The target is the protein component of bacterial ribonuclease P.

Target sequence: MVRFTFPPSCRIRNRSEYDRVFAAGKSRHTANFRVVIAPAEGDSSRLGLVVSRKVGKAHTRNRVKRLTREWFRLNRHSFISAMDLVVVAKPGAAKLSFNELTLELETVIERWRRDSQSHS

Starting nanobody, numbered sequentially along the chain: QVQLVESGGGLVQAGGSLRLSCAASGFTVSDYTMAWFRRAPGKEREFVAAILALSGDTFYTDSVKGRFTISRDHAKNTVSLQMNSLRPEDTAVYYCAARQGVFLNRRGEAYDYWGQGTRVTVSA

Folding the sequences together gives this model.
Amino acid sequence: MVRFTFPPSCRIRNRSEYDRVFAAGKSRHTANFRVVIAPAEGDSSRLGLVVSRKVGKAHTRNRVKRLTREWFRLNRHSFISAMDLVVVAKPGAAKLSFNELTLELETVIERWRRDSQSHS
Amino acid sequence: QVQLVESGGGLVQAGGSLRLSCAASGFTVSDYTMAWFRRAPGKEREFVAAILALSGDTFYTDSVKGRFTISRDHAKNTVSLQMNSLRPEDTAVYYCAARQGVFLNRRGEAYDYWGQGTRVTVSA
Repeated sequence: MVRFTFPPSCRIRNRSEYDRVFAAGKSRHTANFRVVIAPAEGDSSRLGLVVSRKVGKAHTRNRVKRLTREWFRLNRHSFISAMDLVVVAKPGAAKLSFNELTLELETVIERWRRDSQSHS
Repeated sequence: QVQLVESGGGLVQAGGSLRLSCAASGFTVSDYTMAWFRRAPGKEREFVAAILALSGDTFYTDSVKGRFTISRDHAKNTVSLQMNSLRPEDTAVYYCAARQGVFLNRRGEAYDYWGQGTRVTVSA
């Protein structure tokens, strides 16, 4: 069985990395997320997560993180170009199924891509 | 109660053609990314072709480019795979799959719904 991985190198971890993405990236909002997208600094796409206490108790926050990481693990090779992606969960994210989360994140990323092409 | 039902498989001579059809119920095919996968005897399932939700952009694995064409029919709510210039190595069970999302994904694990498969045998 082929295993899809989410290695530590694909995670945005420290404050300075988050600050770079927030400063350099473009924000897009959905009903349940703020998604900040910046070009990757390396060859691989990376994911950072911000899931505050406003989203819920620890188990709820961990579920949102797990679903978002699972989505990224399955799709990180599907981006047109490598990107650094910070996903900020809003309270409503607690209620999303995996498929609802998938559609919401992919739709906003695709809209960002199309908007970038419109400016060229 | 999402269902995907493949049809159109069979036995064909090398160089011949087949058209596979995948009838979807419980959702609209243009709202989903639809794909064909195949499993040859003794091998792992592999990606064949996809048509992306909304945009309708199409993608193919290298070994079938120029020979296979994926398309969708909104009125019939079907996805088809036209297979031309068939080779013995195309022999496999072909599966229709669907995912809710707009990205190309070549990994079967990313697909939520699957048909039962239709067998294609290409004789030398």

All structures here were predicted, and every verdict on binding was computed from them rather than measured.

The first design made the mutation Arg99Glu in the nanobody's CDR3 loop, where the arginine hydrogen-bonded to target Asn75 and formed a salt bridge with target Glu106. On this prediction, Arg99Glu would make binding weaker than in the starting sequence, which served as the reference. The variant could not be placed reliably, probably because reversing the charge set one acid against another.

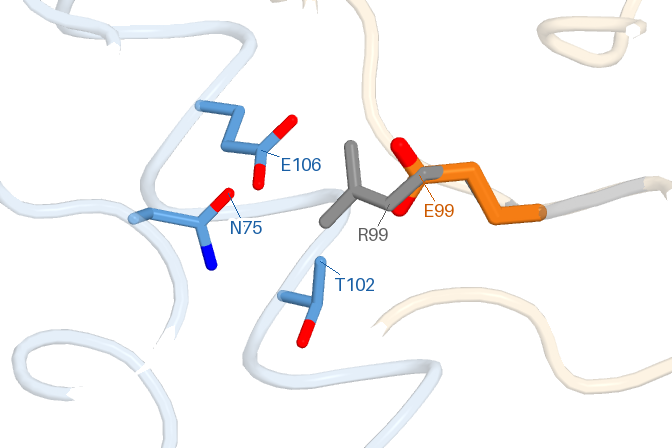
Arg99Glu overlaid on the reference pose near target Asn75, Thr102 and Glu106, with the old side chain gray, the new one orange and target residues blue. Dashes in these pictures mark polar contacts in a single prediction; the discussion ignores those that don't recur across predictions.

Gly101Met/Asp112His changed two CDR3 residues that made only light contact, the glycine with target Leu103 and Glu106 and the aspartate with target Asn99. The computed binding call was a loss. No dependable complex emerged, and neither mutation could be blamed alone.

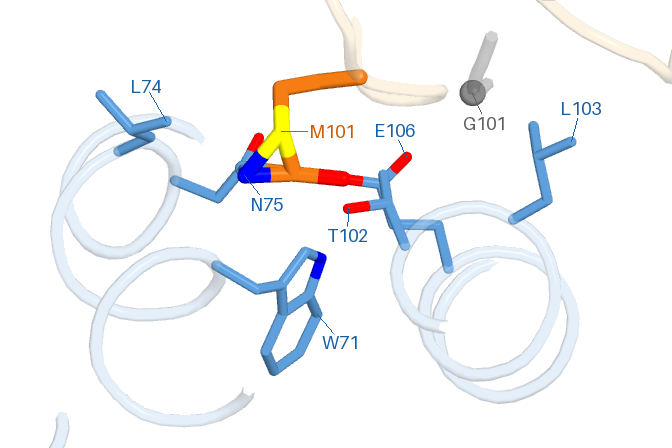
Gly101Met with target Trp71, Leu74, Asn75, Thr102, Leu103 and Glu106.

Leu104Asp put an acid at a CDR3 position that made a backbone hydrogen bond to target Ser78. It appeared detrimental to predicted binding. The pose became uncertain, and a backbone contact does little to explain why the side chain mattered.

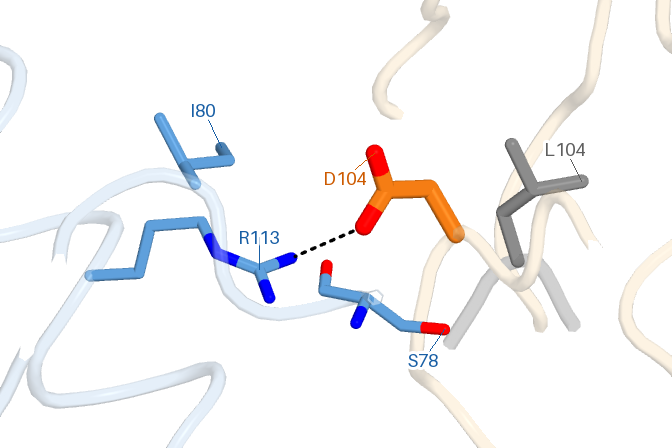
Leu104Asp with target Ser78, Ile80 and Arg113.

Leu104Gln replaced the same leucine, beside target Ser78, with a neutral polar residue. Binding was predicted to be weaker, again without a settled pose. Charge alone therefore could not account for both results, and the loop may prefer a hydrophobic residue here.

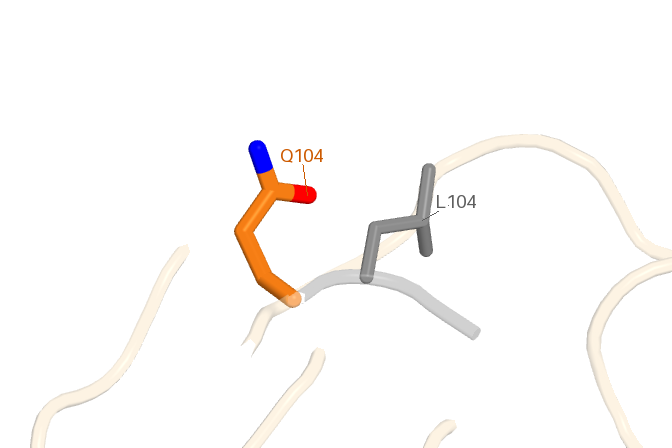
Leu104Gln, with no target residue near enough to be drawn.

Gln100Ala shortened a CDR3 side chain that rested against target Asn99. The modelled result was a gain in binding, and this design became the reference. Alanine kept the same contact, suggesting that the long polar side chain was unnecessary, though the contacts did not reveal why removing it helped.

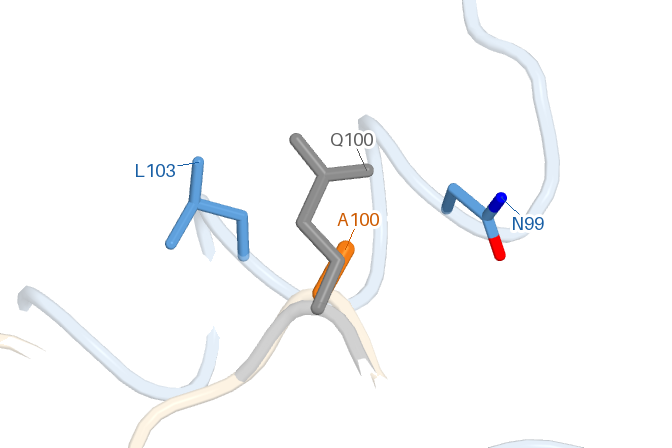
Gln100Ala with target Asn99 and Leu103.

With Ala100 carried forward, Gly101Ser added a small side chain where the glycine grazed target Thr102, Leu103 and Glu106. It appeared highly detrimental to modelled binding, and the complex could no longer be predicted with confidence. Glycine may let the loop lie close to this helix, or adopt a backbone shape that other residues resist.

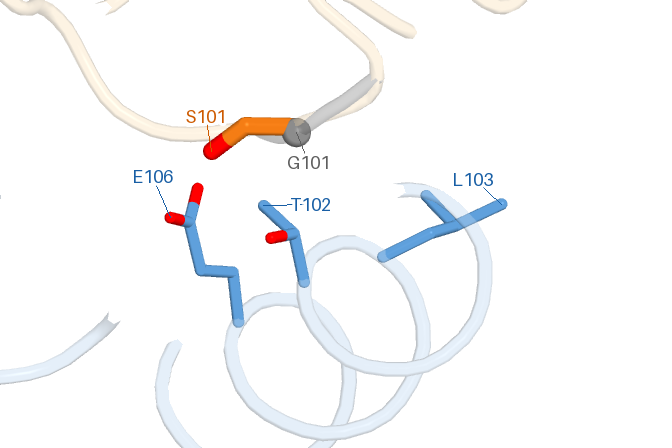
Gly101Ser overlaid on the reference pose, with target Thr102, Leu103 and Glu106.

Val102Ala trimmed a CDR3 valine that lay against target Glu106 and Glu110 and made a backbone hydrogen bond to the former. On this prediction, binding would be much weaker. There was no trustworthy pose to inspect, but valine's branches plausibly covered the nonpolar stems of those glutamates better than a methyl group could.

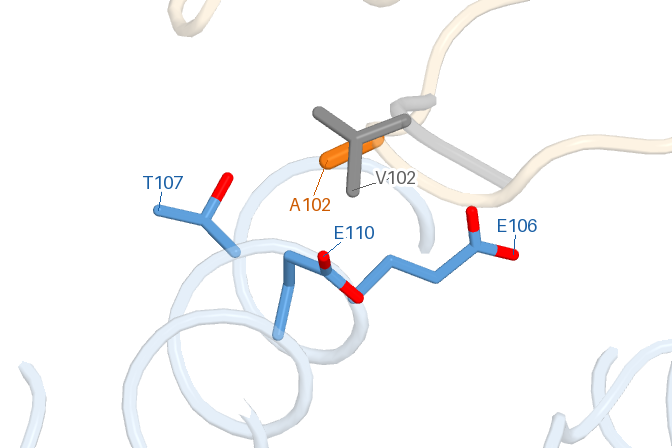
Val102Ala with target Glu106, Thr107 and Glu110.

Arg107Tyr/Asp112Ile altered the later part of CDR3. In the reference, the arginine leaned on target Phe4 and hydrogen-bonded to target His77, while the aspartate brushed target Phe98 and Asn99. The computed call was a gain in binding, making this the new reference.

Tyr107 nestled against target Val2, Phe4 and His77, whereas Ile112 only skimmed target Asn99. Elsewhere, binder Val102 lost its contact with target Glu110, and target Ser78 lost its packing with binder Phe103 and its backbone hydrogen bond with binder Leu104. An aromatic ring on a largely nonpolar patch is an appealing explanation for the net gain, but neither mutation was tested separately.

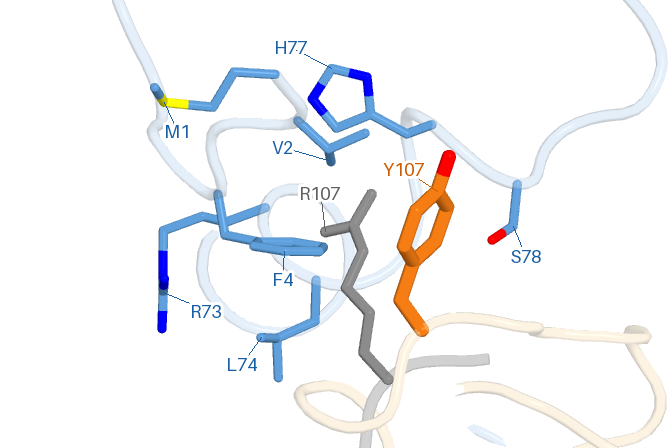
Arg107Tyr with target Met1, Val2, Phe4, Arg73, Leu74, His77 and Ser78.

Tyr113Lys, at the end of CDR3, replaced a tyrosine that hydrogen-bonded to target Asn99. The mutation appeared harmful to predicted binding. Lysine found no consistent partner on the target, perhaps because a flexible chain could not hold a polar group in place as the ring had.

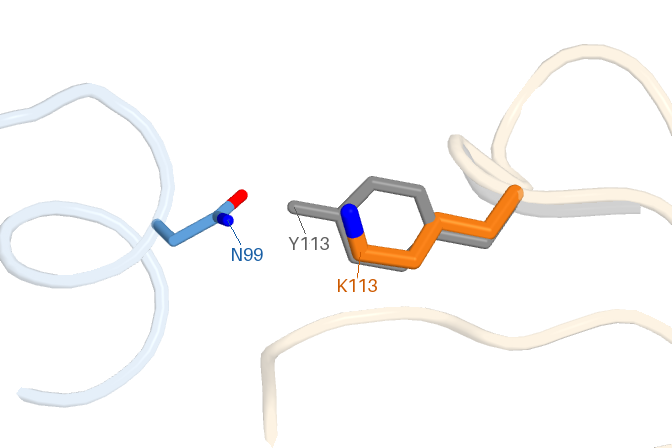
Tyr113Lys with target Asn99.

Gly101Ala added just a methyl group to the glycine lying lightly against target Thr102, Leu103 and Glu106. Predicted binding was far weaker, and the nanobody had no clear placement. Since serine had fared similarly, the likely problem was having a side chain at all, whatever its polarity.

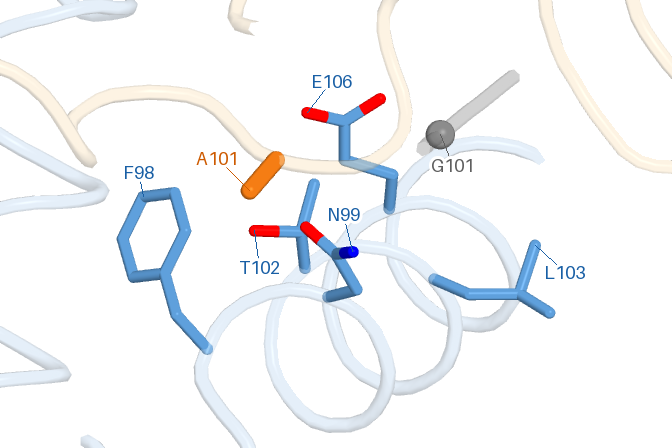
Gly101Ala overlaid on the reference pose, with target Phe98, Asn99, Thr102, Leu103 and Glu106.

Phe103Tyr/Glu109Met changed two more CDR3 residues. The phenylalanine sat among target Phe79, Glu106 and Ile109, with a backbone hydrogen bond to Glu106, while the binder's glutamate touched target Phe4. The computed binding call was a large loss, with no reliable structure for the complex. A hydroxyl may be hard to accommodate in that mostly hydrophobic spot, although the methionine could also have been responsible.

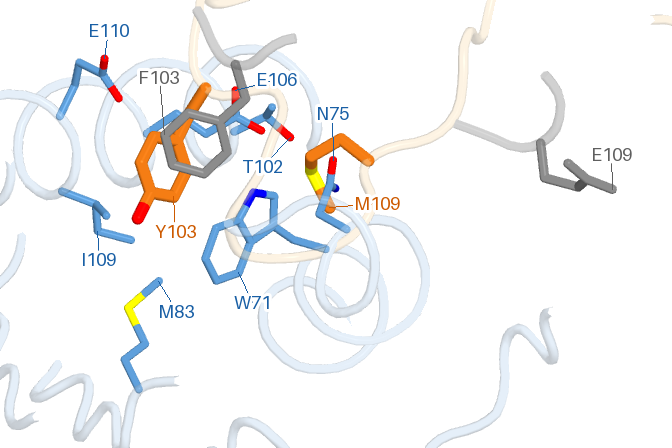
Phe103Tyr/Glu109Met overlaid on the reference pose, with target Trp71, Asn75, Met83, Thr102, Glu106, Ile109 and Glu110.

Val102Gly removed the side chain of a residue that both packed against target Glu106 and made a backbone hydrogen bond to it. This appeared severely detrimental to modelled binding. The hydrogen bond survived but the packing did not. Together with the alanine result, that suggested valine's bulk mattered, and possibly its stiffening of the loop too.

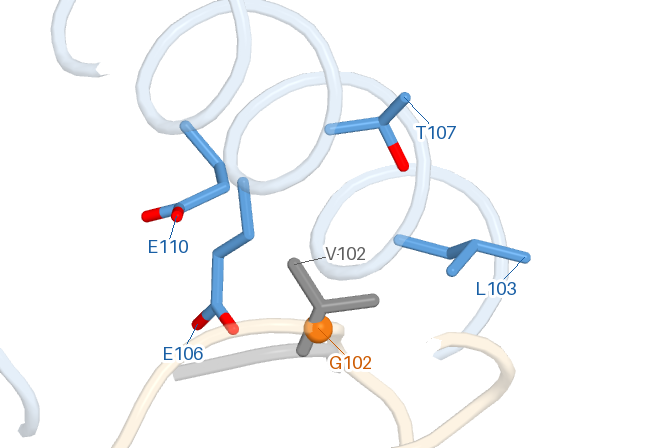
Val102Gly with target Leu103, Glu106, Thr107 and Glu110.

Phe103Glu put a charge in place of the ring that contacted target Phe79, Glu106 and Ile109. By this prediction, it would weaken binding. The glutamate kept the backbone hydrogen bond, lay against target Glu106 and Glu110, and formed a salt bridge with target Arg113. That bridge apparently could not pay for giving up the hydrophobic contacts and bringing acids together.

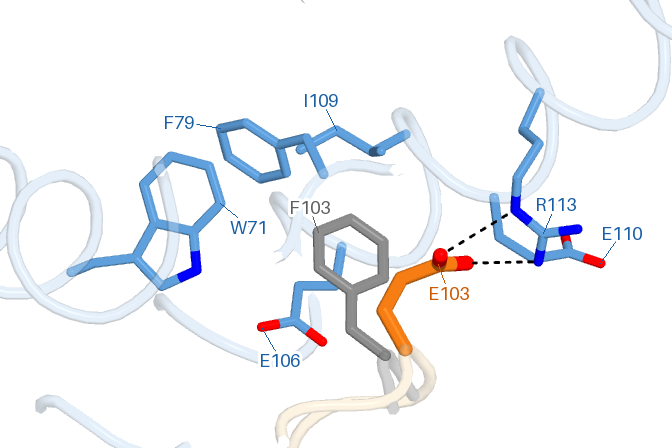
Phe103Glu with target Trp71, Phe79, Glu106, Ile109, Glu110 and Arg113.

Arg99Lys kept the positive charge of the residue linking target Asn75 and Glu106. The call for modelled binding was a loss. Lysine preserved the salt bridge but dropped the hydrogen bond to Asn75. Meanwhile, binder Ala100 gained contact with target Thr102, and binder Tyr107 lost contact with target His77. Arginine's broad guanidinium group seemed better suited to reaching both of its partners at once.

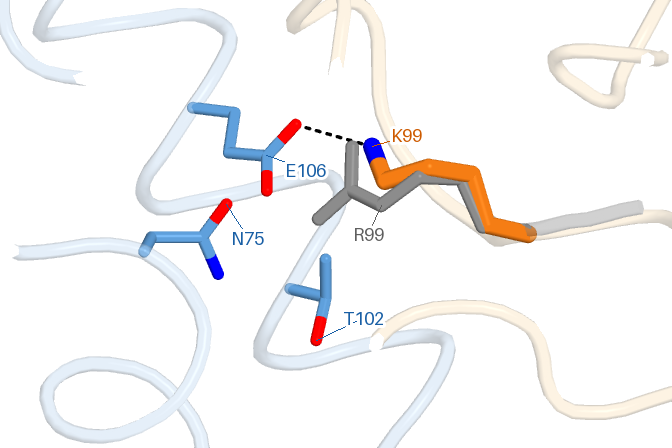
Arg99Lys with target Asn75, Thr102 and Glu106.

Phe103Leu offered a smaller hydrophobic side chain where the ring met target Phe79, Glu106 and Ile109. It appeared beneficial to predicted binding and was carried into the reference. Leucine retained those contacts and the backbone hydrogen bond while also reaching target Glu110. Its branched shape may fit against this helix better than a flat ring.

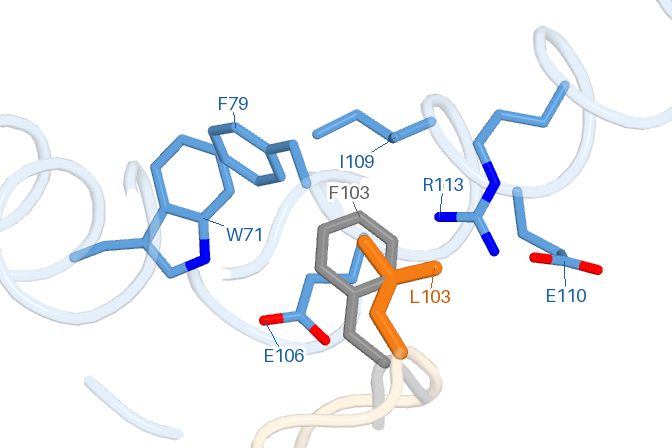
Phe103Leu with target Trp71, Phe79, Glu106, Ile109, Glu110 and Arg113.

Tyr107Trp enlarged the aromatic residue resting on target Val2, Phe4 and His77. The prediction was for weaker binding. Tryptophan kept target Phe4 and picked up Leu74, but let go of Val2 and His77. Binder Leu104 regained its backbone hydrogen bond to target Ser78, while binder Asn105 stopped packing against that serine. The larger ring probably had to sit differently, disturbing the neighboring loop.

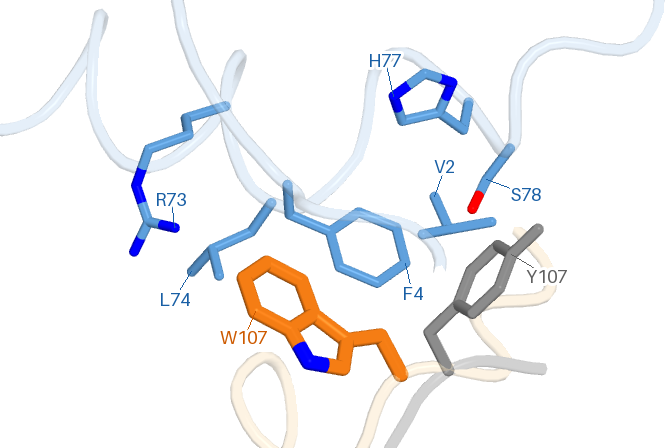
Tyr107Trp with target Val2, Phe4, Arg73, Leu74, His77 and Ser78.

Ala100Lys/Asn105Pro replaced the alanine touching target Asn99 and a CDR3 asparagine that hydrogen-bonded to target Asn75, Ser78 and the backbone of Leu74, besides packing against Ser78. The computed call was a large loss of binding, and no convincing pose remained. Proline cannot reproduce that hydrogen-bond network, and lysine may have been too bulky, but their effects could not be separated.

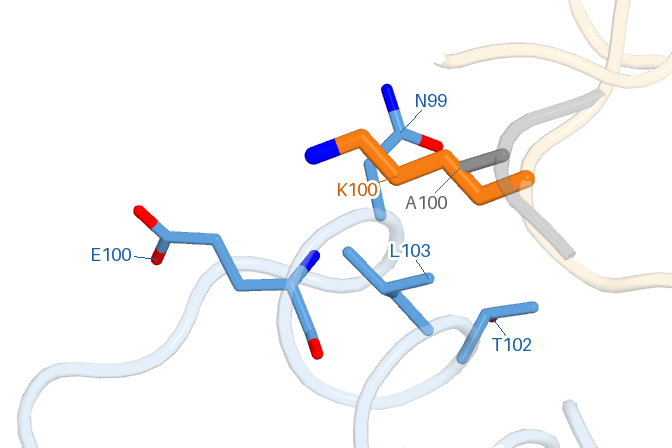
Ala100Lys overlaid on the reference pose, with target Asn99, Glu100, Thr102 and Leu103.

The best design of the series carried Gln100Ala/Phe103Leu/Arg107Tyr/Asp112Ile. It had a confidently modelled interface and was predicted to bind far better than the starting nanobody.

Its sequence: QVQLVESGGGLVQAGGSLRLSCAASGFTVSDYTMAWFRRAPGKEREFVAAILALSGDTFYTDSVKGRFTISRDHAKNTVSLQMNSLRPEDTAVYYCAARAGVLLNRYGEAYIYWGQGTRVTVSA

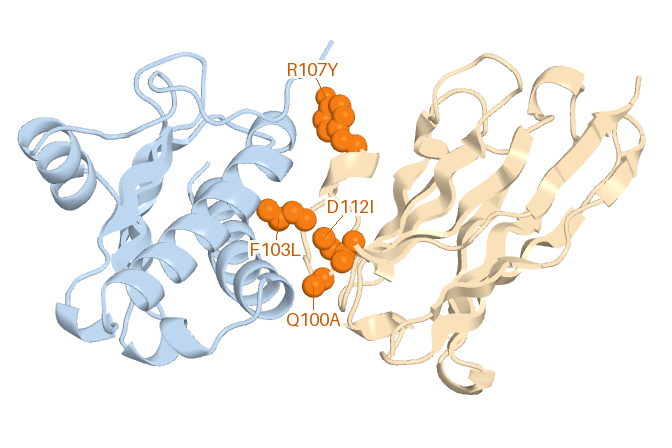
The whole final complex, with the target pale blue, the nanobody pale orange and side chains that differ from the start as orange spheres.

Taken together, the predictions favored a CDR3 that combined well-placed polar groups with closely fitting hydrophobic ones. On the polar side, they preferred arginine at binder position 99 to span target Asn75 and Glu106, and tyrosine at 113 to reach target Asn99. Binder Asn105 supplied hydrogen bonds around target Leu74, Asn75 and Ser78, though it was never changed alone. For packing, they favored a small alanine at 100, glycine at 101, a branched valine at 102, and leucine at 103 against target Phe79 and Ile109. Leucine was also preferred at binder position 104, and tyrosine at 107 covered target Val2, Phe4 and His77. The contribution of binder Ile112 remained unresolved.

The same predictions argued against adding a side chain at binder position 101, shrinking 102, putting an acid at 99 or 103, making 104 polar or enlarging 107 to tryptophan. Even a new salt bridge was a poor trade when it came at the cost of hydrophobic packing at position 103.